Shaping a nanobody against a DUF4393 domain-containing protein

Our starting design is a nanobody that sits across a helix and neighbouring strands of a DUF4393 domain-containing protein. All structures and binding changes here are computational predictions, not observations.

Target sequence: MDPNQIEAWKNFLPQSTIEYLVNPSARTTGQALDGVATALCWPLLKLRIIQKAKLEQFTKEIREKNKQIPVENRDSSKVGLAVKAIEEARYQLNEDDIRKLYVNLIASTVDNRKNNVVSPRLATVVSQFGPSEAKFLKTIYQQSGQQLPYGQLRLDRGNSYGYTFPAKIAINDNSNIVNSFNSSLDILVSLGVVNDNQSKKLEKSDDKYSTIEKILRITINMAKELESKELNLVHSYINLTDFGHDLCKCIFE

Starting nanobody: QVQLVESGGGLVQAGGSLRLSCAASGSGFDILSMGWYRQAPGKQRELVAVIFIIEFEKYADSVEGRSTISSDNAKNTVYLQLSSLKPEDTAVYYCNAAAVYTGRDLKAQEYWGQGTQVTVSS

Numbering runs sequentially along each chain, not by an antibody scheme. The binder ends at 122, and every higher number below belongs to the target.

The binder's Leu32 in CDR1, Phe52 and Ile54 in CDR2, and Ala98 and Leu106 in CDR3 lie along the target helix spanning Lys214 to Ala223. Phe56 rests on Phe165 and Glu225, while Ile53 reaches Ile169 and Ile177. Four binder residues make hydrogen bonds: Asp30, Thr102 and Lys58 to the backbones of Ile177, Ser175 and Ala223 respectively, and framework Asn73 to Ser180.

What happens with Asp30→Arg, Ile54→Trp and Phe56→His? The variant comes out far behind in the prediction, with no reliable placement on the target. Arginine may not reproduce the aspartate's bond to Ile177, tryptophan may crowd Thr219 and Ile220, and histidine offers Phe165 a more polar partner. Any of these could be responsible.

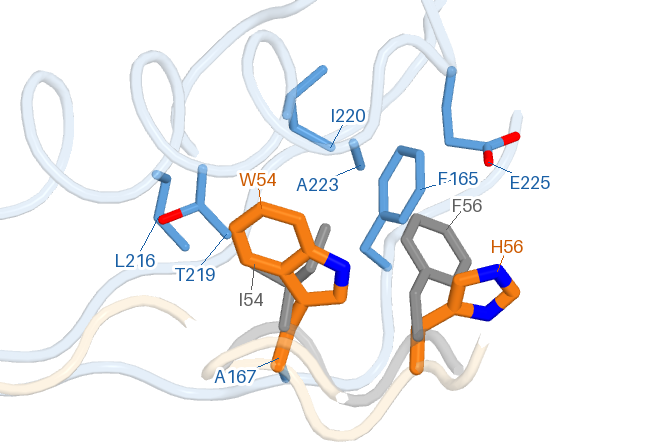
Ile54→Trp and Phe56→His are laid onto the earlier pose near Phe165, Thr219 and Ile220, with old side chains gray, new ones orange and target residues blue. Dashes in these pictures mark polar contacts in a single prediction; the description keeps to bonds found in a majority of the models.

How about Phe52→Met with Leu106→Gly? The modelled interface deteriorates sharply, and the binder's position becomes uncertain. Phe52 covered Thr219, Met222 and Ala223, and Leu106 lay against Lys214. Trading a ring for a flexible chain while deleting the leucine side chain may loosen both ends of the helix contact.

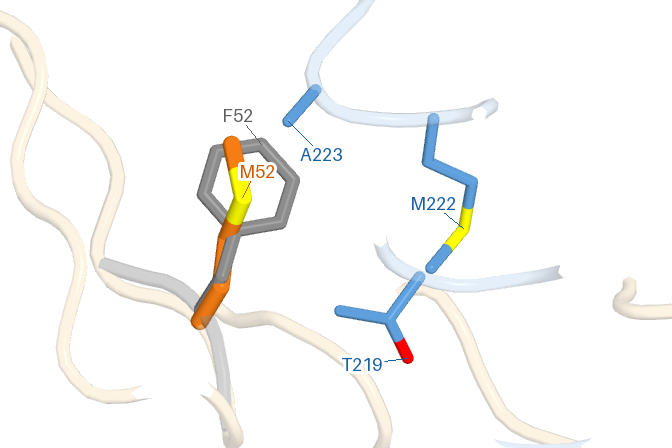
Phe52→Met is overlaid on the earlier pose beside Thr219, Met222 and Ala223.

Now what of Phe52→Tyr, Glu55→Ala and Phe56→Tyr? Together they are predicted to impair binding severely, leaving no dependable pose. Glu55 had no steady contact, whereas both phenylalanines lay against the target. Their added hydroxyls might be awkward to bury, though we cannot separate the three edits.

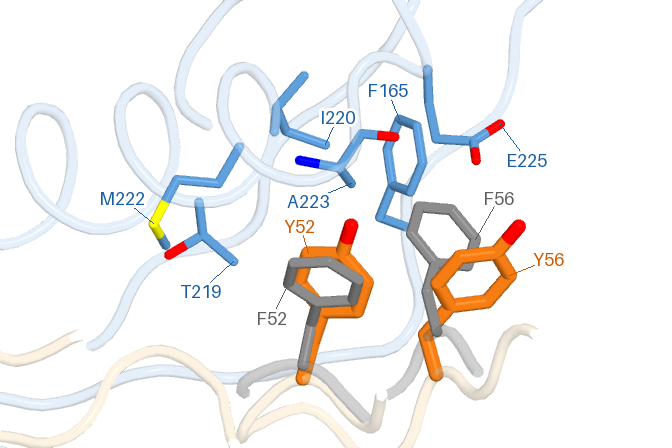
Phe52→Tyr and Phe56→Tyr are overlaid on the earlier pose near Phe165, Met222 and Ala223.

Where do Leu32→Asn and Thr102→Ile lead? They fall far behind in the prediction, without a convincing complex. Asparagine puts a polar amide where leucine met the nonpolar Ile218 and Met222. Isoleucine lacks the hydroxyl that may have supplied threonine's bond to Ser175.

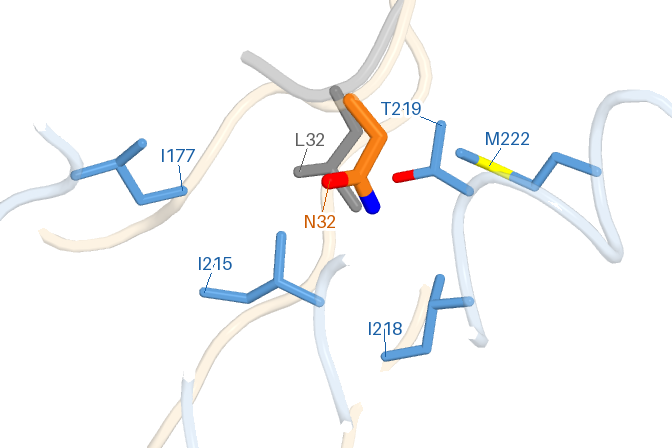
Leu32→Asn is overlaid on the earlier pose beside Ile218 and Met222.

Suppose we combine Phe52→Lys and Lys58→Ser? Predicted binding suffers greatly, and no trustworthy arrangement emerges. A charge now faces the largely nonpolar patch around Met222, and serine is probably too short to reach the Ala223 backbone as lysine did.

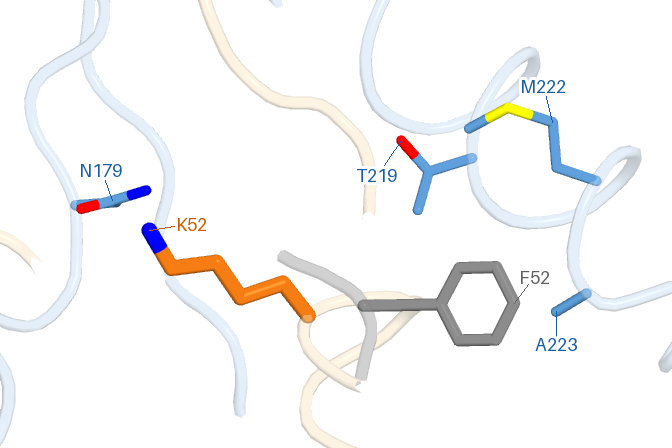
Phe52→Lys is overlaid on the earlier pose near Thr219, Met222 and Ala223.

What do Asp30→Ser, Ile54→Val and Leu106→Asp do? This trial comes out behind in the prediction. Ser30 still touches Ile177 but loses the hydrogen bond, and Asp106 only grazes Lys214, so an opposite charge seems a poor substitute for leucine's packing. Val54 keeps Thr219 and Ile220 and adds Ala167.

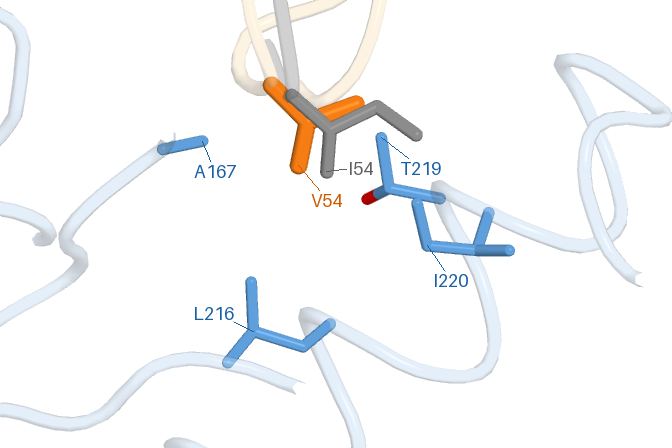
Ile54→Val is shown among Ala167, Leu216, Thr219 and Ile220.

And Ser33→Gly, Gly103→Val and Leu106→Phe? The modelled interface deteriorates badly, with no settled pose. Ser33 and Gly103 only brushed Met222 and Ser175, so lost contacts explain little. Moving glycines may alter the loops, or phenylalanine may fit poorly by Lys214. The starting design is still the best design so far.

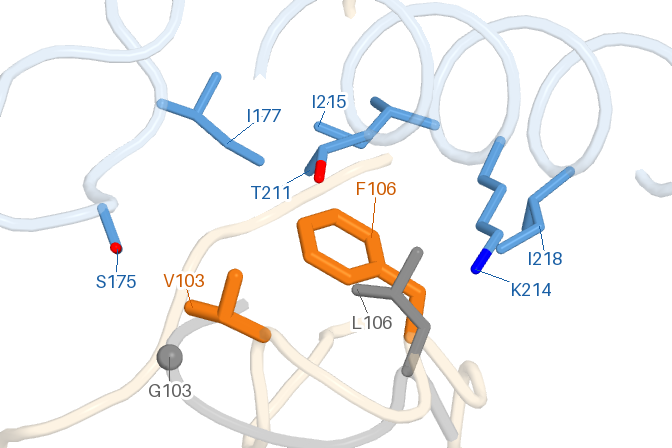
Leu106→Phe and Gly103→Val are shown near Ser175, Lys214 and Ile218.

What follows from Phe52→Thr, Ile54→Met and Gly103→Ser? The modelled interface improves, and all three edits are carried forward. Met54 keeps Thr219 and Ile220 while reaching Phe165, Ala167 and Leu216, suggesting that a long, flexible side chain suits this hydrophobic hollow. Thr52 covers less of the helix than the ring did, and Ser103 has no steady contact. Phe56 shifts onto Ile220, Ala223 and Lys224, and Lys58 loses its hydrogen bond. Methionine is a plausible contributor, but it is not tested alone.

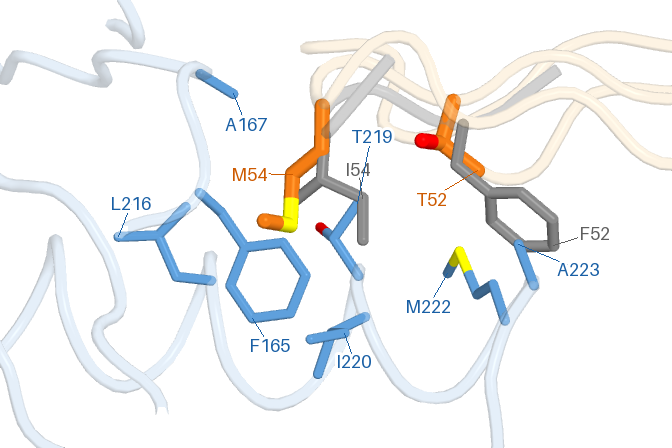
Ile54→Met and Phe52→Thr are shown with Phe165, Ala167, Leu216, Thr219 and Met222.

What does Ala108→Val do by itself in CDR3? It is predicted to improve binding and joins the best design so far. Alanine scarcely reached Met222, whereas valine rests against Ile218. This edit earns the credit alone, probably by adding nonpolar surface against the helix.

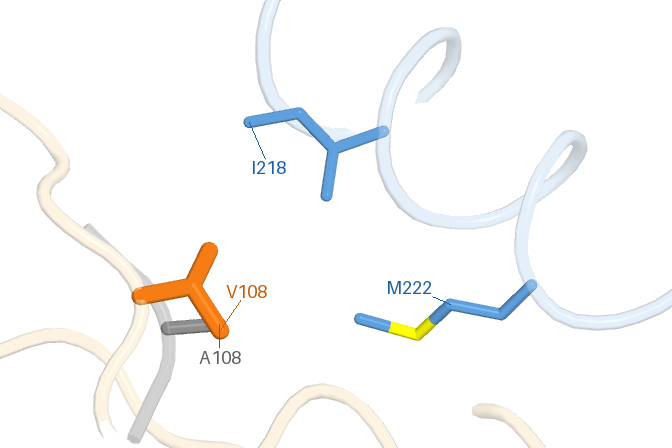
Ala108→Val is shown beside Ile218 and Met222.

How do Ile53→Val, Met54→Ile and Phe56→Tyr fare? They come out behind in the prediction. Val53 gives up Ile169, Ile54 picks it up but loses Phe165 and Leu216, and Tyr56 keeps the same partners. Asp30 also loses its bond to Ile177. New polar links, including Val53's backbone to Asn179 and a Lys58 salt bridge with Glu225, apparently do not compensate.

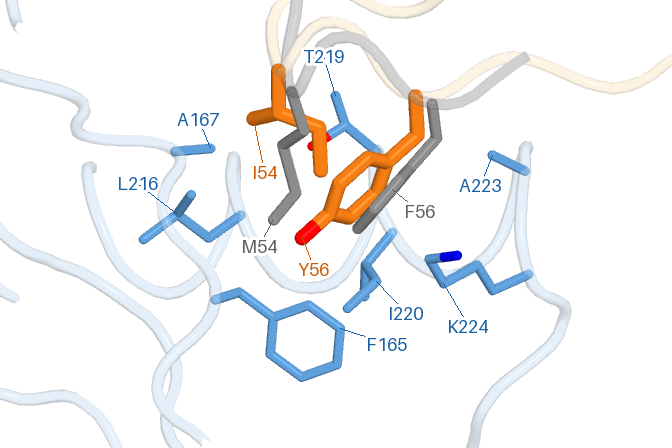
Met54→Ile and Phe56→Tyr are shown near Phe165, Leu216, Ile220 and Lys224.

What about Asp30→Leu, Glu55→Gly and Asp105→Glu? These are predicted to impair binding. Leu30 touches Ile177 and Asn179, but its side chain cannot form hydrogen bonds, and the bond to Ile177 disappears, as does Asn73's to Ser180. Positions 55 and 105 hardly engage the target either way, so the lost bonds are a likely cause.

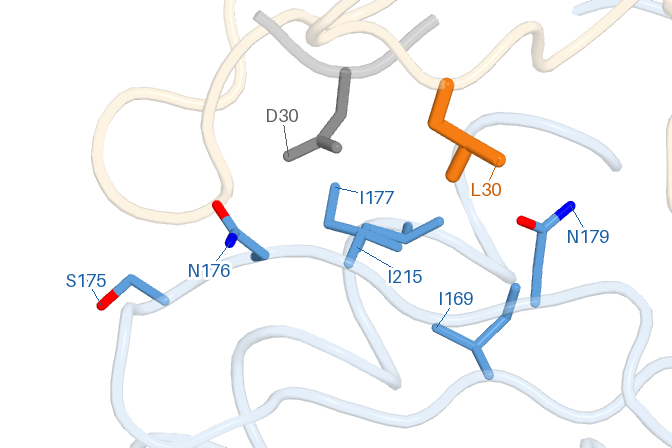
Asp30→Leu is shown beside Asn176, Ile177 and Asn179.

Where do Asp30→Asn and Ser103→Thr take us? The pair comes out ahead in the prediction, and both edits are kept. Asn30 retains the Ile177 bond and adds one to Asn176, fitting an amide's ability to both donate and accept. Where serine had no steady contact, Thr103 nestles against Ile171, Ile177 and Ile215 and bonds to the Ser175 backbone. Its extra methyl may seat the loop, whose Arg104 now also bonds to Ser175. The two edits share the credit.

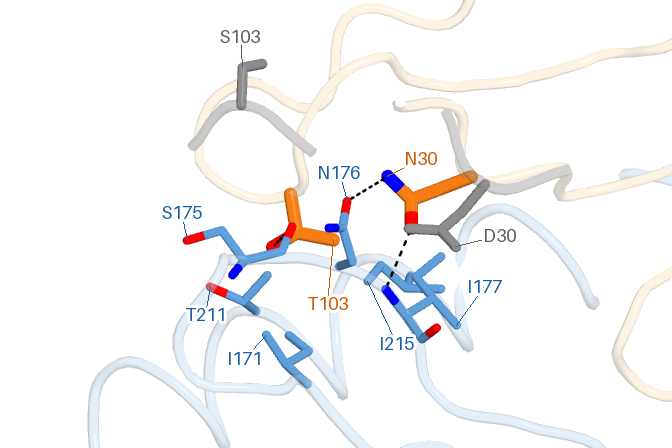
Ser103→Thr and Asp30→Asn are shown near Ile171, Ser175, Asn176 and Ile177, with the old binder laid onto the new pose.

What comes of Asn30→Arg, Leu32→Pro and Thr102→Arg? Predicted binding drops steeply, and the model finds no credible pose. Arginine replaces the amide bonded to Asn176 and Ile177, and proline may distort CDR1 where leucine met Thr219 and Met222. Thr102 by now only skimmed Ser175, but a bulky replacement could disturb its neighbour Thr103.

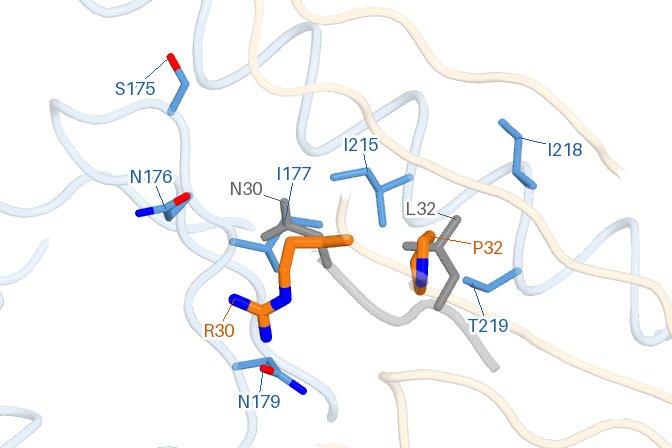
Leu32→Pro and Asn30→Arg are shown near Asn176, Ile177, Ile218 and Thr219.

How does the design respond to Thr52→Phe, Met54→Ile and Thr103→Asn? The modelled interface deteriorates. Phe52 regains its hold on Thr219, Met222 and Ala223, but Ile54 again misses Phe165 and Leu216, and Asn103 keeps none of threonine's steady contacts. Those losses appear to outweigh the restored ring.

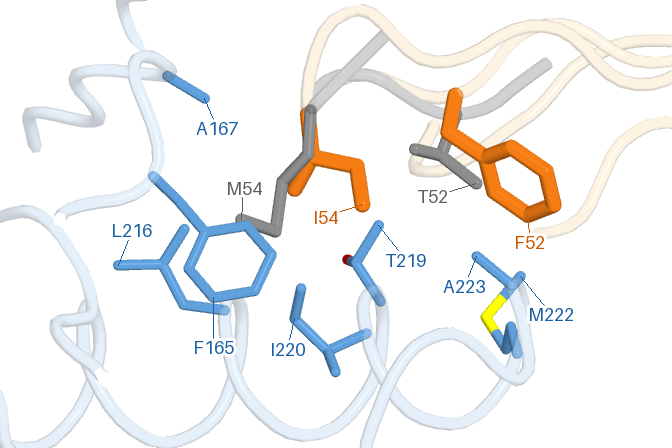
Met54→Ile and Thr52→Phe are shown with Phe165, Leu216, Thr219 and Met222.

And Met54→Leu alone? The prediction is essentially level, so methionine stays. Leucine gives up Phe165 and Ala167, gains Thr219, and keeps Leu216 and Ile220. Both residues reach Leu216, which isoleucine and valine do not, hinting that this contact matters more than methionine itself.

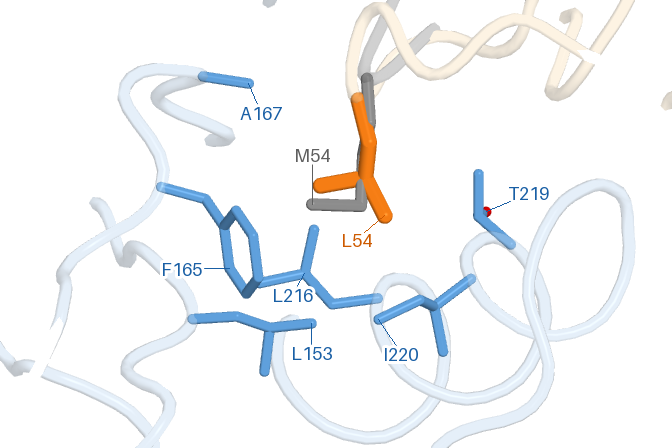
Met54→Leu is shown among Phe165, Ala167, Leu216, Thr219 and Ile220.

The best design overall carries Asp30→Asn, Phe52→Thr, Ile54→Met, Gly103→Thr and Ala108→Val. It comes out far ahead of the start in the prediction, with a confidently modelled interface.

Final nanobody: QVQLVESGGGLVQAGGSLRLSCAASGSGFNILSMGWYRQAPGKQRELVAVITIMEFEKYADSVEGRSTISSDNAKNTVYLQLSSLKPEDTAVYYCNAAAVYTTRDLKVQEYWGQGTQVTVSS

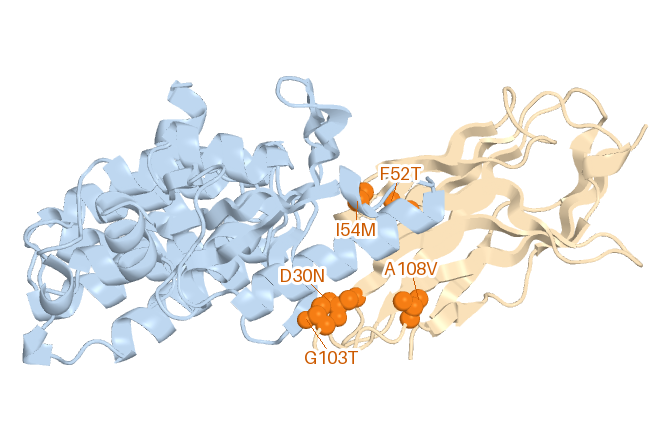
The final complex shows the target in pale blue, the binder in pale orange and the side chains that differ from the start as orange spheres.

So what does this target want? The predictions favor hydrophobic cover of its helix and the adjoining hollow: methionine or leucine at binder position 54 reaching Leu216, Leu32 on Met222, Ile53 on Ile169 and Ile177, Phe56 on Phe165, and Leu106 by Lys214 and Ile218. Valine is favored over alanine at 108, although its Ile218 contact is not prominent in the final model. A small threonine suffices at 52.

Along the target strand from Ser175 to Ile177, the predictions favor compact hydrogen-bonding residues, Asn30 and Thr103, supported by Arg104 and by Asn73 at nearby Ser180. They argue against arginine or leucine at 30, a polar residue or proline at 32, a charge at 52, tryptophan at 54 and giving up Leu106. These warnings all come from combined edits, so each is tentative on its own.